# Fitting a minibinder to a RiboL-PSP-HEPN domain

How can a small protein cover exposed nonpolar side chains while satisfying the charges around them? That was the problem posed by a largely helical site on a bacterial RiboL-PSP-HEPN domain-containing protein, where aromatic and aliphatic residues lay among glutamates, lysines and arginines. Every structure and outcome here was predicted by computation, and none was measured.

Target sequence: MITKSYLFKTLNRLDKLYNDSTTDDKKIFYSKLALIELCGWIEETMDDIVLRCAKRCLKSPANQKFIKDEIIKPNSNFQYEAFRKMLMIVIGLATLEKIEKKLEKTDKISALKGDLGNLKTSRNRAAHTHTKGTLRTYDAPSKTKHDFDRIYALLTELDAELQRHKC

Starting binder: MKELTKEELLELARTKEYLAVMVLVEEGEDGPVLSIEIIVDDEEVGYQVVGSKEEIIAFMKEELVEDPELKSRRVRRRARRALNEYQ

Predicted structure:
């Protein structure tokens, strides 16, 4: 149940705007914006996965509210380790270890960690203003679309494994 | 890019579906700059706050994250991320 449609539309449109642009300044702008939109989508998606786990696994409305308000809401880190920390609070580390071991048989956790780490590096670079000659250091929106496809697939598999576990 | 007033930005954040929105603190020539940039209906619009670190934090917190009248979850969420990273 991972939402895809709004980001797919956004990235496709930013890719078109990038390709239609006649100036490097506009190309850089659309590249930064595509990256920011992808990172925001990842954060929203991770929060939703954790919240759905909380709704499945926790019976107390007060505990579900604690997860939402005290664990999910303050988090602004989309790295795997931060996501993992939120998950283990809800489902327990022993359960998470089993899920991670299963997915890692085909290197899925390692792939996700790597993709998220690369995005963090790219986002940090995008946060620094730079003058002319920096277009080549920014990923085009087409590259960001490929990153989205990979991360969507990996998060979908992880979400499916989380749903298979009763808690 | 069309520059908005603060009031125009907040009204836009209340009422429109955005193609894309960016909330980011960048280093400018004269110190940090909070940039809020939105693509809506193929138009690029934006608003900037130039000020001290404290003024930029206050704007993100009071006008974007904690404002009960701001209905855009995307703008609010992006402001919270920018705030948490900048603090």
């Amino acid at each position: 149940m991972i939402t895809k449609s709004y980001l797919f539309k956004t990235l496709n449109r930013l890719d078109k705007l990038y390709n239609d642009s006649t100036t490097d300044d506009k190309k850089i702008f659309y590249s930064k914006l595509a990256l920011i939109e992808l990172c925001g989508w990842i954060e929203e998606t991770m929060d939703d996965i954790v919240l759905r786990c909380a709704k499945r696994c926790l019976k107390s409305p007060a505990n579900q509210k604690f997860i939402k308000d005290e664990i999910i809401k303050p988090n602004s880190n989309f790295q795997y380790e931060a996501f993992r920390k939120m998950l283990m609070i809800v489902i327990g580390l022993a359960t998470l270890e089993k899920i991670e071991k299963k997915l890692e048989k085909t290197d899925k956790i390692s792939a996700l960690k790597g993709d998220l780490g690369n995005l963090k590096t790219s986002r940090n670079r995008a946060a620094h203003t730079h003058t002319k000659g920096t277009l080549r250091t920014y990923d085009a929106p087409s590259k960001t679309k490929h990153d989205f496809d990979r991360i969507y697939a990996l998060l979908t598999e992880l979400d499916a494994e989380l749903q298979r576990h009763k808690c | 890019m069309k520059e908005l007033t603060k009031e125009e930005l907040l009204e836009l954040a209340r009422t429109k579906e955005y193609l894309a929105v960016m909330v980011l603190v960048e280093e400018g020539e004269d110190g940090p700059v909070l940039s809020i940039e939105i693509i809506v209906d193929d138009e690029e619009v934006g608003y900037q706050v130039v000020g001290s670190k404290e003024e930029i934090i206050a704007f993100m917190k009071e006008e974007l994250v904690e404002d009960p009248e701001l209905k855009s979850r995307r703008v609010r969420r992006r402001a919270r991320r920018a705030l948490n990273e900048y603090q």

The 87-residue binder presented three strands and its third helix to this site. Each candidate was built on the best design so far, the incumbent, and compared with it. Below, target residues are marked as such; all other residues, and all mutations, belong to the binder.

## The first strand and its neighbors

The opening candidate combined p.Glu26Tyr, p.Gln48Ser and p.Arg81His. On strand 1, Glu26 had formed a salt bridge with target Lys32, while Gln48 on strand 3 had no lasting partner. Arg81, on helix 3, had contacted target Glu43, Ser76, Phe78 and Arg123.

This candidate outperformed the start in silico and became the incumbent. Tyr26 lay against target His130, Ser48 stayed unengaged, and His81 hydrogen-bonded to target Glu43. Relieving repulsion between two arginines may have helped, although no mutation was tested alone.

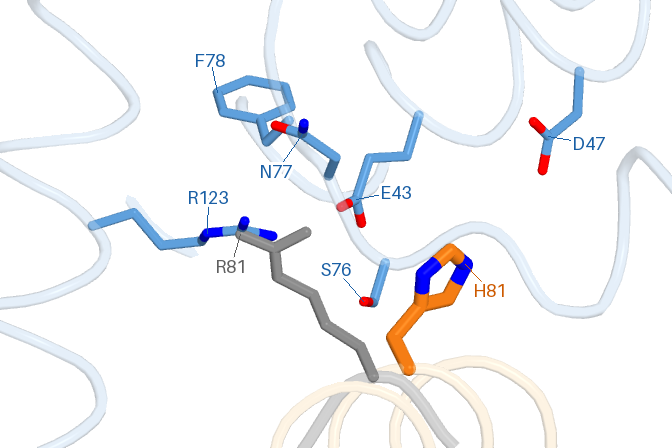
The p.Arg81His site near target Glu43, Ser76 and Arg123, with the old side chain gray, the new one orange and target residues blue. Dashes in these pictures mark polar contacts in a single prediction; the text follows the consensus of the predictions, so the two can differ.

Next came p.Leu19Phe and p.Ile38Gly. Leu19, on strand 1, had touched target Thr10 and Arg13, with a backbone hydrogen bond to the threonine; Ile38, on strand 2, had made no persistent contact.

The pair was computed to be strongly favorable and was kept. Phe19 only grazed target Glu37, Gly38 brushed target Phe29 and Leu33, and Met1 reached target Phe29. Such light contacts hardly explained so large a gain.

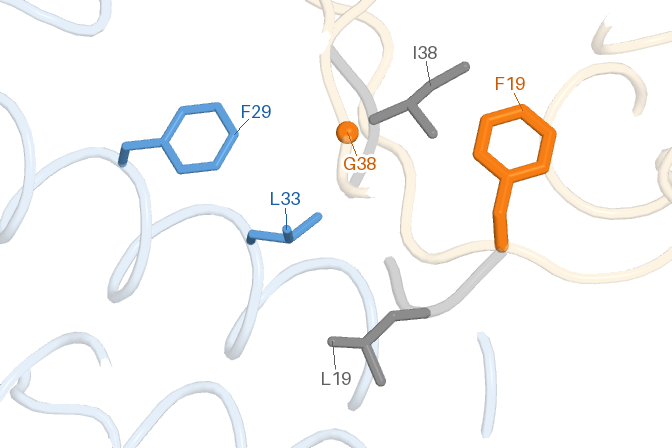
Mutations p.Leu19Phe and p.Ile38Gly with target Phe29 and Leu33, the old binder overlaid on the new pose.

Another candidate paired p.Met22Phe with p.Glu85Leu. Met22, on strand 1, had nestled among target Phe29, Lys32, Leu33 and Ile36, while Glu85 on helix 3 had skimmed target Asn124 and His128.

It underperformed badly in silico. Leu85 met target His128, but Phe22 lost target Lys32, and Tyr26, Arg78 and His81 also lost contacts. A rigid ring may have fitted less well than flexible methionine.

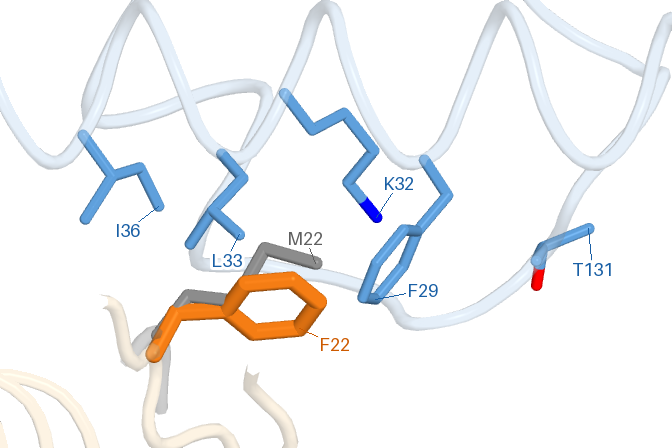
The p.Met22Phe site among target Phe29, Lys32, Leu33 and Ile36.

The single mutation p.Leu24Phe enlarged a strand 1 residue that had rested on target Ala127. It was computed to be unfavorable. The ring scarcely reached that alanine, Val25 lost its backbone hydrogen bond to it, and Tyr26 left target Thr129, suggesting that the bulk disturbed the strand.

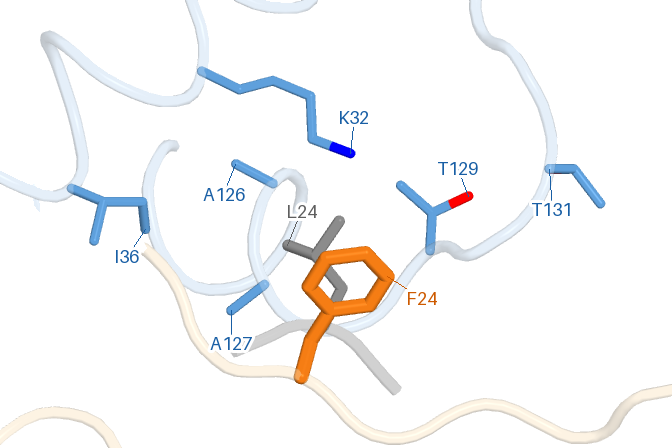
The p.Leu24Phe site beside target Ile36, Ala127 and Thr129.

Mutations p.Met22Tyr, p.Val25Leu and p.His81Glu arrived together. Met22 had covered the patch around target Leu33, Val25 had bonded to the backbone of target Ala127, and His81 had hydrogen-bonded to target Glu43, Ser76 and Arg123.

The candidate greatly underperformed the incumbent in silico. It could not be placed reliably on the target, so no contacts were available to explain why.

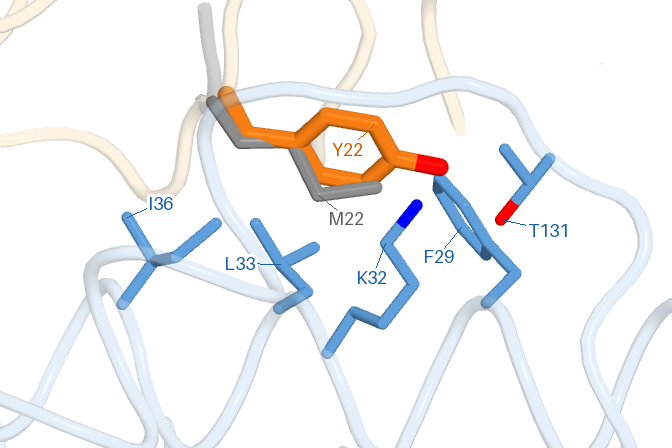
The p.Met22Tyr site with target Phe29, Leu33 and Ile36.

With p.Leu24Lys, a charge replaced the leucine lying against target Ala127. The change was computed to be highly unfavorable. Lys24 sat near target Lys32, and the hydrogen bonds from Val25 to target Ala127 and from His81 to target Ser76 disappeared. Repulsion between the lysines probably compounded the loss of leucine's fit.

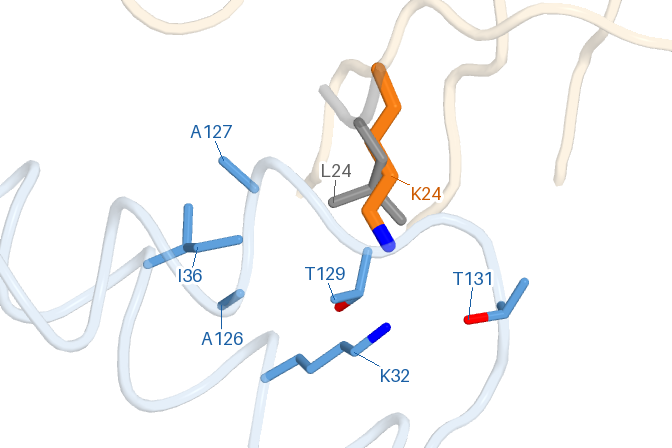
The p.Leu24Lys site near target Lys32 and Ala127.

## The third strand and the target's aromatic pair

A further candidate carried p.Val25Tyr, p.Glu44Leu and p.Arg77Ile. Val25 had supplied the backbone bond to target Ala127. On strand 3, Glu44 had lain against target Phe29 and Tyr30, hydrogen-bonding to the latter. Arg77, on helix 3, had touched target Glu43 and paired with target Asp47.

In silico, the combination underperformed. The binder shifted: Tyr25 kept the backbone bond, Leu44 met target Asp25 and Phe29, Ile77 disengaged, and Ala20 left target Leu33 and Glu37. Losing polar anchors may have allowed the slide.

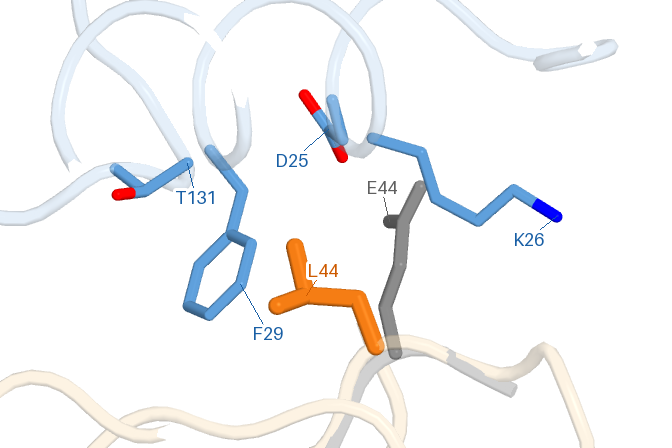
The p.Glu44Leu site with target Asp25, Lys26 and Phe29, the old binder overlaid on the new pose.

Tested alone, p.Glu44Leu replaced the same glutamate beside target Phe29 and Tyr30. It was computed to be unfavorable. Leucine still touched both rings but could not hydrogen-bond to the tyrosine, which pointed to that bond as useful.

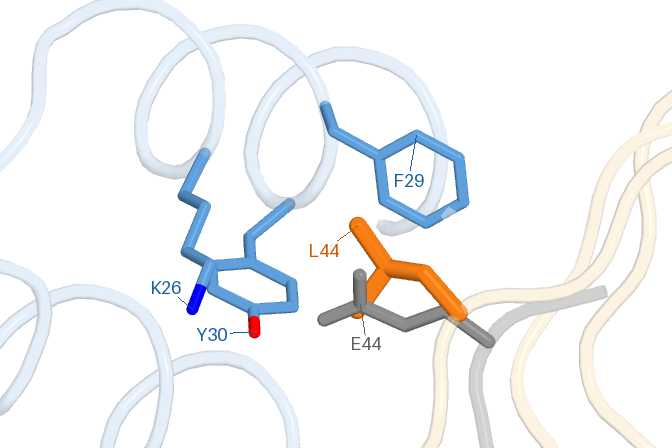
The p.Glu44Leu site beside target Lys26, Phe29 and Tyr30.

Then p.Leu24Met and p.Glu44Ser altered the contacts with target Ala127 and the aromatic pair, respectively. This design underperformed in silico. Met24 retained the alanine contact, but Val25 lost its backbone bond, and Ser44 kept only target Phe29. Serine was probably too short to reach target Tyr30, though either mutation could have been costly.

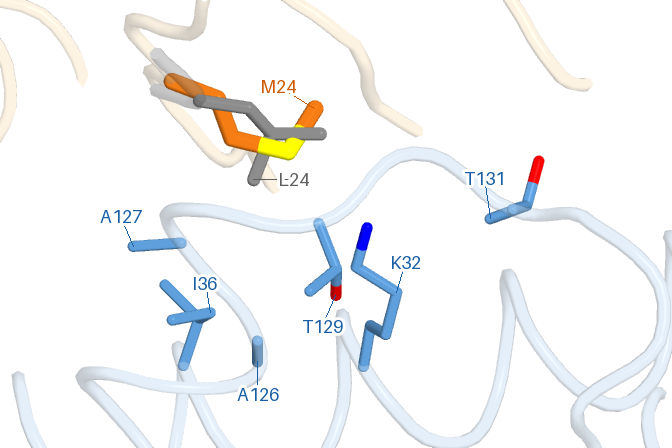
The p.Leu24Met site near target Ile36, Ala126 and Ala127.

The mutation p.Val50Thr introduced a hydroxyl at a strand 3 position with no sustained target contact. It outperformed the incumbent by a wide margin in silico and was carried forward.

Thr50 made no lasting contact either. Elsewhere, Phe19 settled against target Thr10 and Arg13, Arg77 moved from target Glu43 to target Glu44, and Arg78 and His81 shed contacts. The effect seemed indirect, and its cause remained unclear.

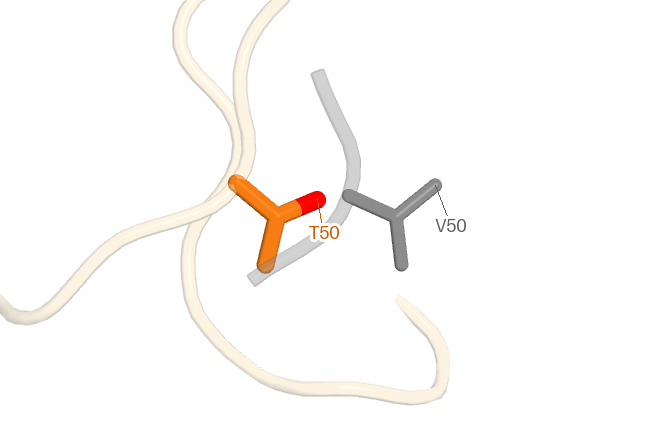
The p.Val50Thr site, with no target residue near enough to draw.

## The second strand and the third helix

In the following candidate, p.Glu27Gln accompanied p.Gly38Ile. Glu27, on strand 1, had lacked a regular partner, and Gly38 had brushed target Phe29 and Leu33.

Together they were computed to be markedly unfavorable. Neither new residue engaged the target, and contacts gained elsewhere left the result unexplained. It was consistent with a preference for Gly38, but that position never changed alone.

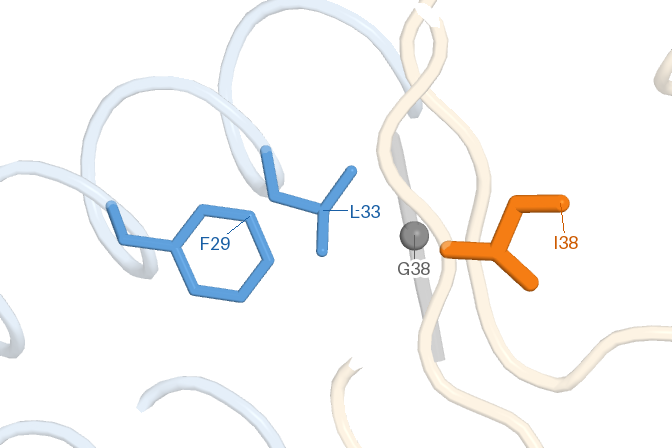
The p.Gly38Ile site with target Phe29 and Leu33.

The set p.Gly38Glu, p.Glu44Phe and p.Arg74His changed two residues beside target Phe29 and a helix 3 arginine. Arg74 had touched target Tyr6, hydrogen-bonded to target Thr10 and formed a salt bridge with target Glu37.

The result underperformed in silico. In a shifted pose, Glu38 grazed target Phe29, Phe44 traded target Tyr30 for target Asp25 and Lys26, and His74 fell out of contact. New contacts from Phe19 to target Leu14 and Leu17 apparently did not repay the lost polar bonds.

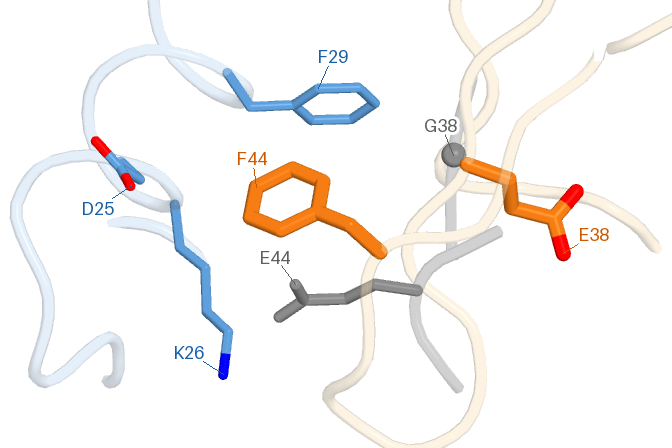
Mutations p.Glu44Phe and p.Gly38Glu with target Asp25, Lys26 and Phe29, the old binder overlaid on the new pose.

Next were p.Ile39Phe, p.Arg74Lys and p.His81Glu. Ile39, on strand 2, had covered target Phe29, Tyr30 and Leu33; Arg74 had linked target Tyr6, Thr10 and Glu37; and His81 had bridged target Glu43 and Arg123.

These were computed to be very unfavorable. Phe39 exchanged target Phe29 for target Leu17, and Lys74 held only target Glu37. Glu81 paired with target Arg123 but approached target Glu43, while Asn84 lost target Pro74 and Ser76. Either charge at position 81 seemed bound to meet a repelling neighbor.

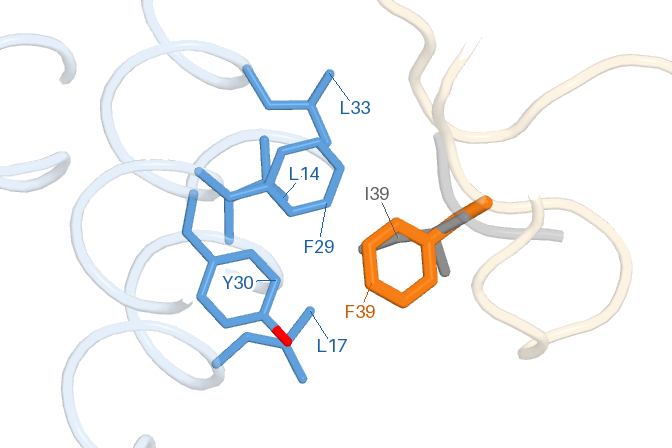
The p.Ile39Phe site among target Leu17, Phe29, Tyr30 and Leu33.

## The strands facing the target's helices

Along strand 1, p.Phe19Asp, p.Ala20Asn and p.Leu24Met were combined. Phe19 had leaned on target Thr10 and Arg13, Ala20 on target Leu33 and Glu37, and Leu24 on target Ala127.

This candidate underperformed severely in silico. Asp19 formed a salt bridge with target Arg13, Asn20 hydrogen-bonded to target Glu37, and Met24 broadened its contacts. However, Arg74 lost target Tyr6 and its salt bridge to target Glu37, so the new bonds may have displaced better ones.

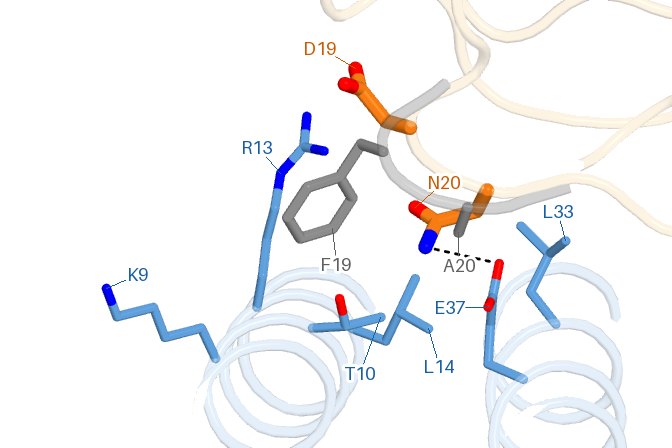
Mutations p.Ala20Asn and p.Phe19Asp near target Arg13, Leu33 and Glu37.

Mutations p.Ala20Lys, p.Met22Leu and p.Arg74Ile replaced two partners of target Glu37 and the methionine lying over target Leu33 and Ile36. The combination was computed to be strongly unfavorable. No trustworthy binding arrangement emerged, leaving crowding by Lys20 as only one possible cause.

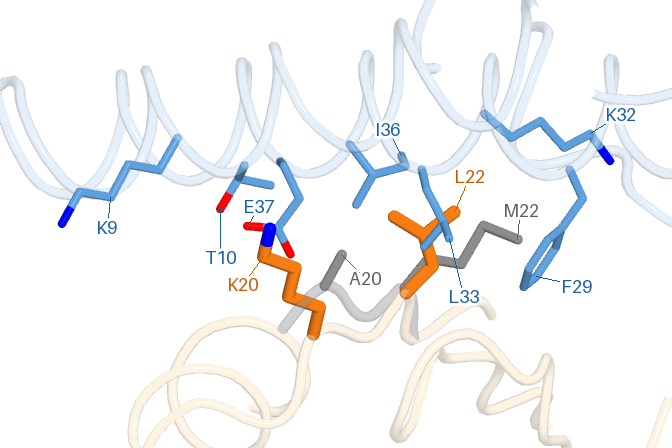
Mutations p.Met22Leu and p.Ala20Lys with target Leu33, Ile36 and Glu37, the variant overlaid on the earlier design's pose.

On strand 2, p.Glu37Tyr replaced a binder glutamate that had only skimmed target Phe29 and Leu33. In silico it underperformed by a large margin. Tyr37 lay against target Phe29, but His81 and Asn84 lost contacts with the target's Pro74–Ser76 loop. Accommodating the ring may have pulled helix 3 away.

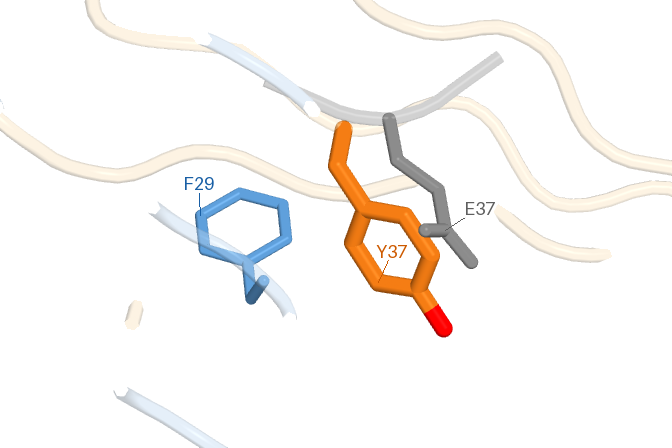
The p.Glu37Tyr site beside target Phe29.

## The whole interface

The best design was the incumbent established by p.Val50Thr, which also carried p.Leu19Phe, p.Glu26Tyr, p.Ile38Gly, p.Gln48Ser and p.Arg81His. It far outperformed the start in silico, with a confidently predicted interface.

Final binder: MKELTKEELLELARTKEYFAVMVLVYEGEDGPVLSIEGIVDDEEVGYSVTGSKEEIIAFMKEELVEDPELKSRRVRRRARHALNEYQ

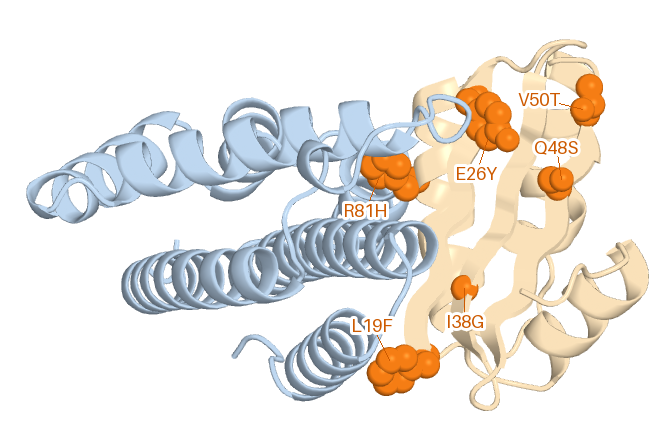
The final complex, with the target pale blue, the binder pale orange and side chains that differ from the start as orange spheres.

The predictions favored nonpolar side chains at the center: Ala20, Met22 and Ile39 around target Leu33, and Leu24 against target Ala127. Aromatic Phe19 and Tyr26 flanked them, although neither was tested alone. Thr50, and less certainly Gly38, were favored despite making little or no contact.

Around this center, the predictions favored matched polar groups: binder Glu44 hydrogen-bonding to target Tyr30, Arg74 and Arg78 pairing with target Glu37, and Arg73 and Arg77 with target Glu44. His81 offered a hydrogen-bonding side chain that could stay neutral between target Glu43 and Arg123, while Asn84 held the nearby target backbone.

They disfavored phenylalanine or lysine at binder position 24, tyrosine at 37, and loss of the hydrogen bond at 44, as well as both combinations containing Glu81. A new local contact was generally a poor trade when established contacts elsewhere gave way.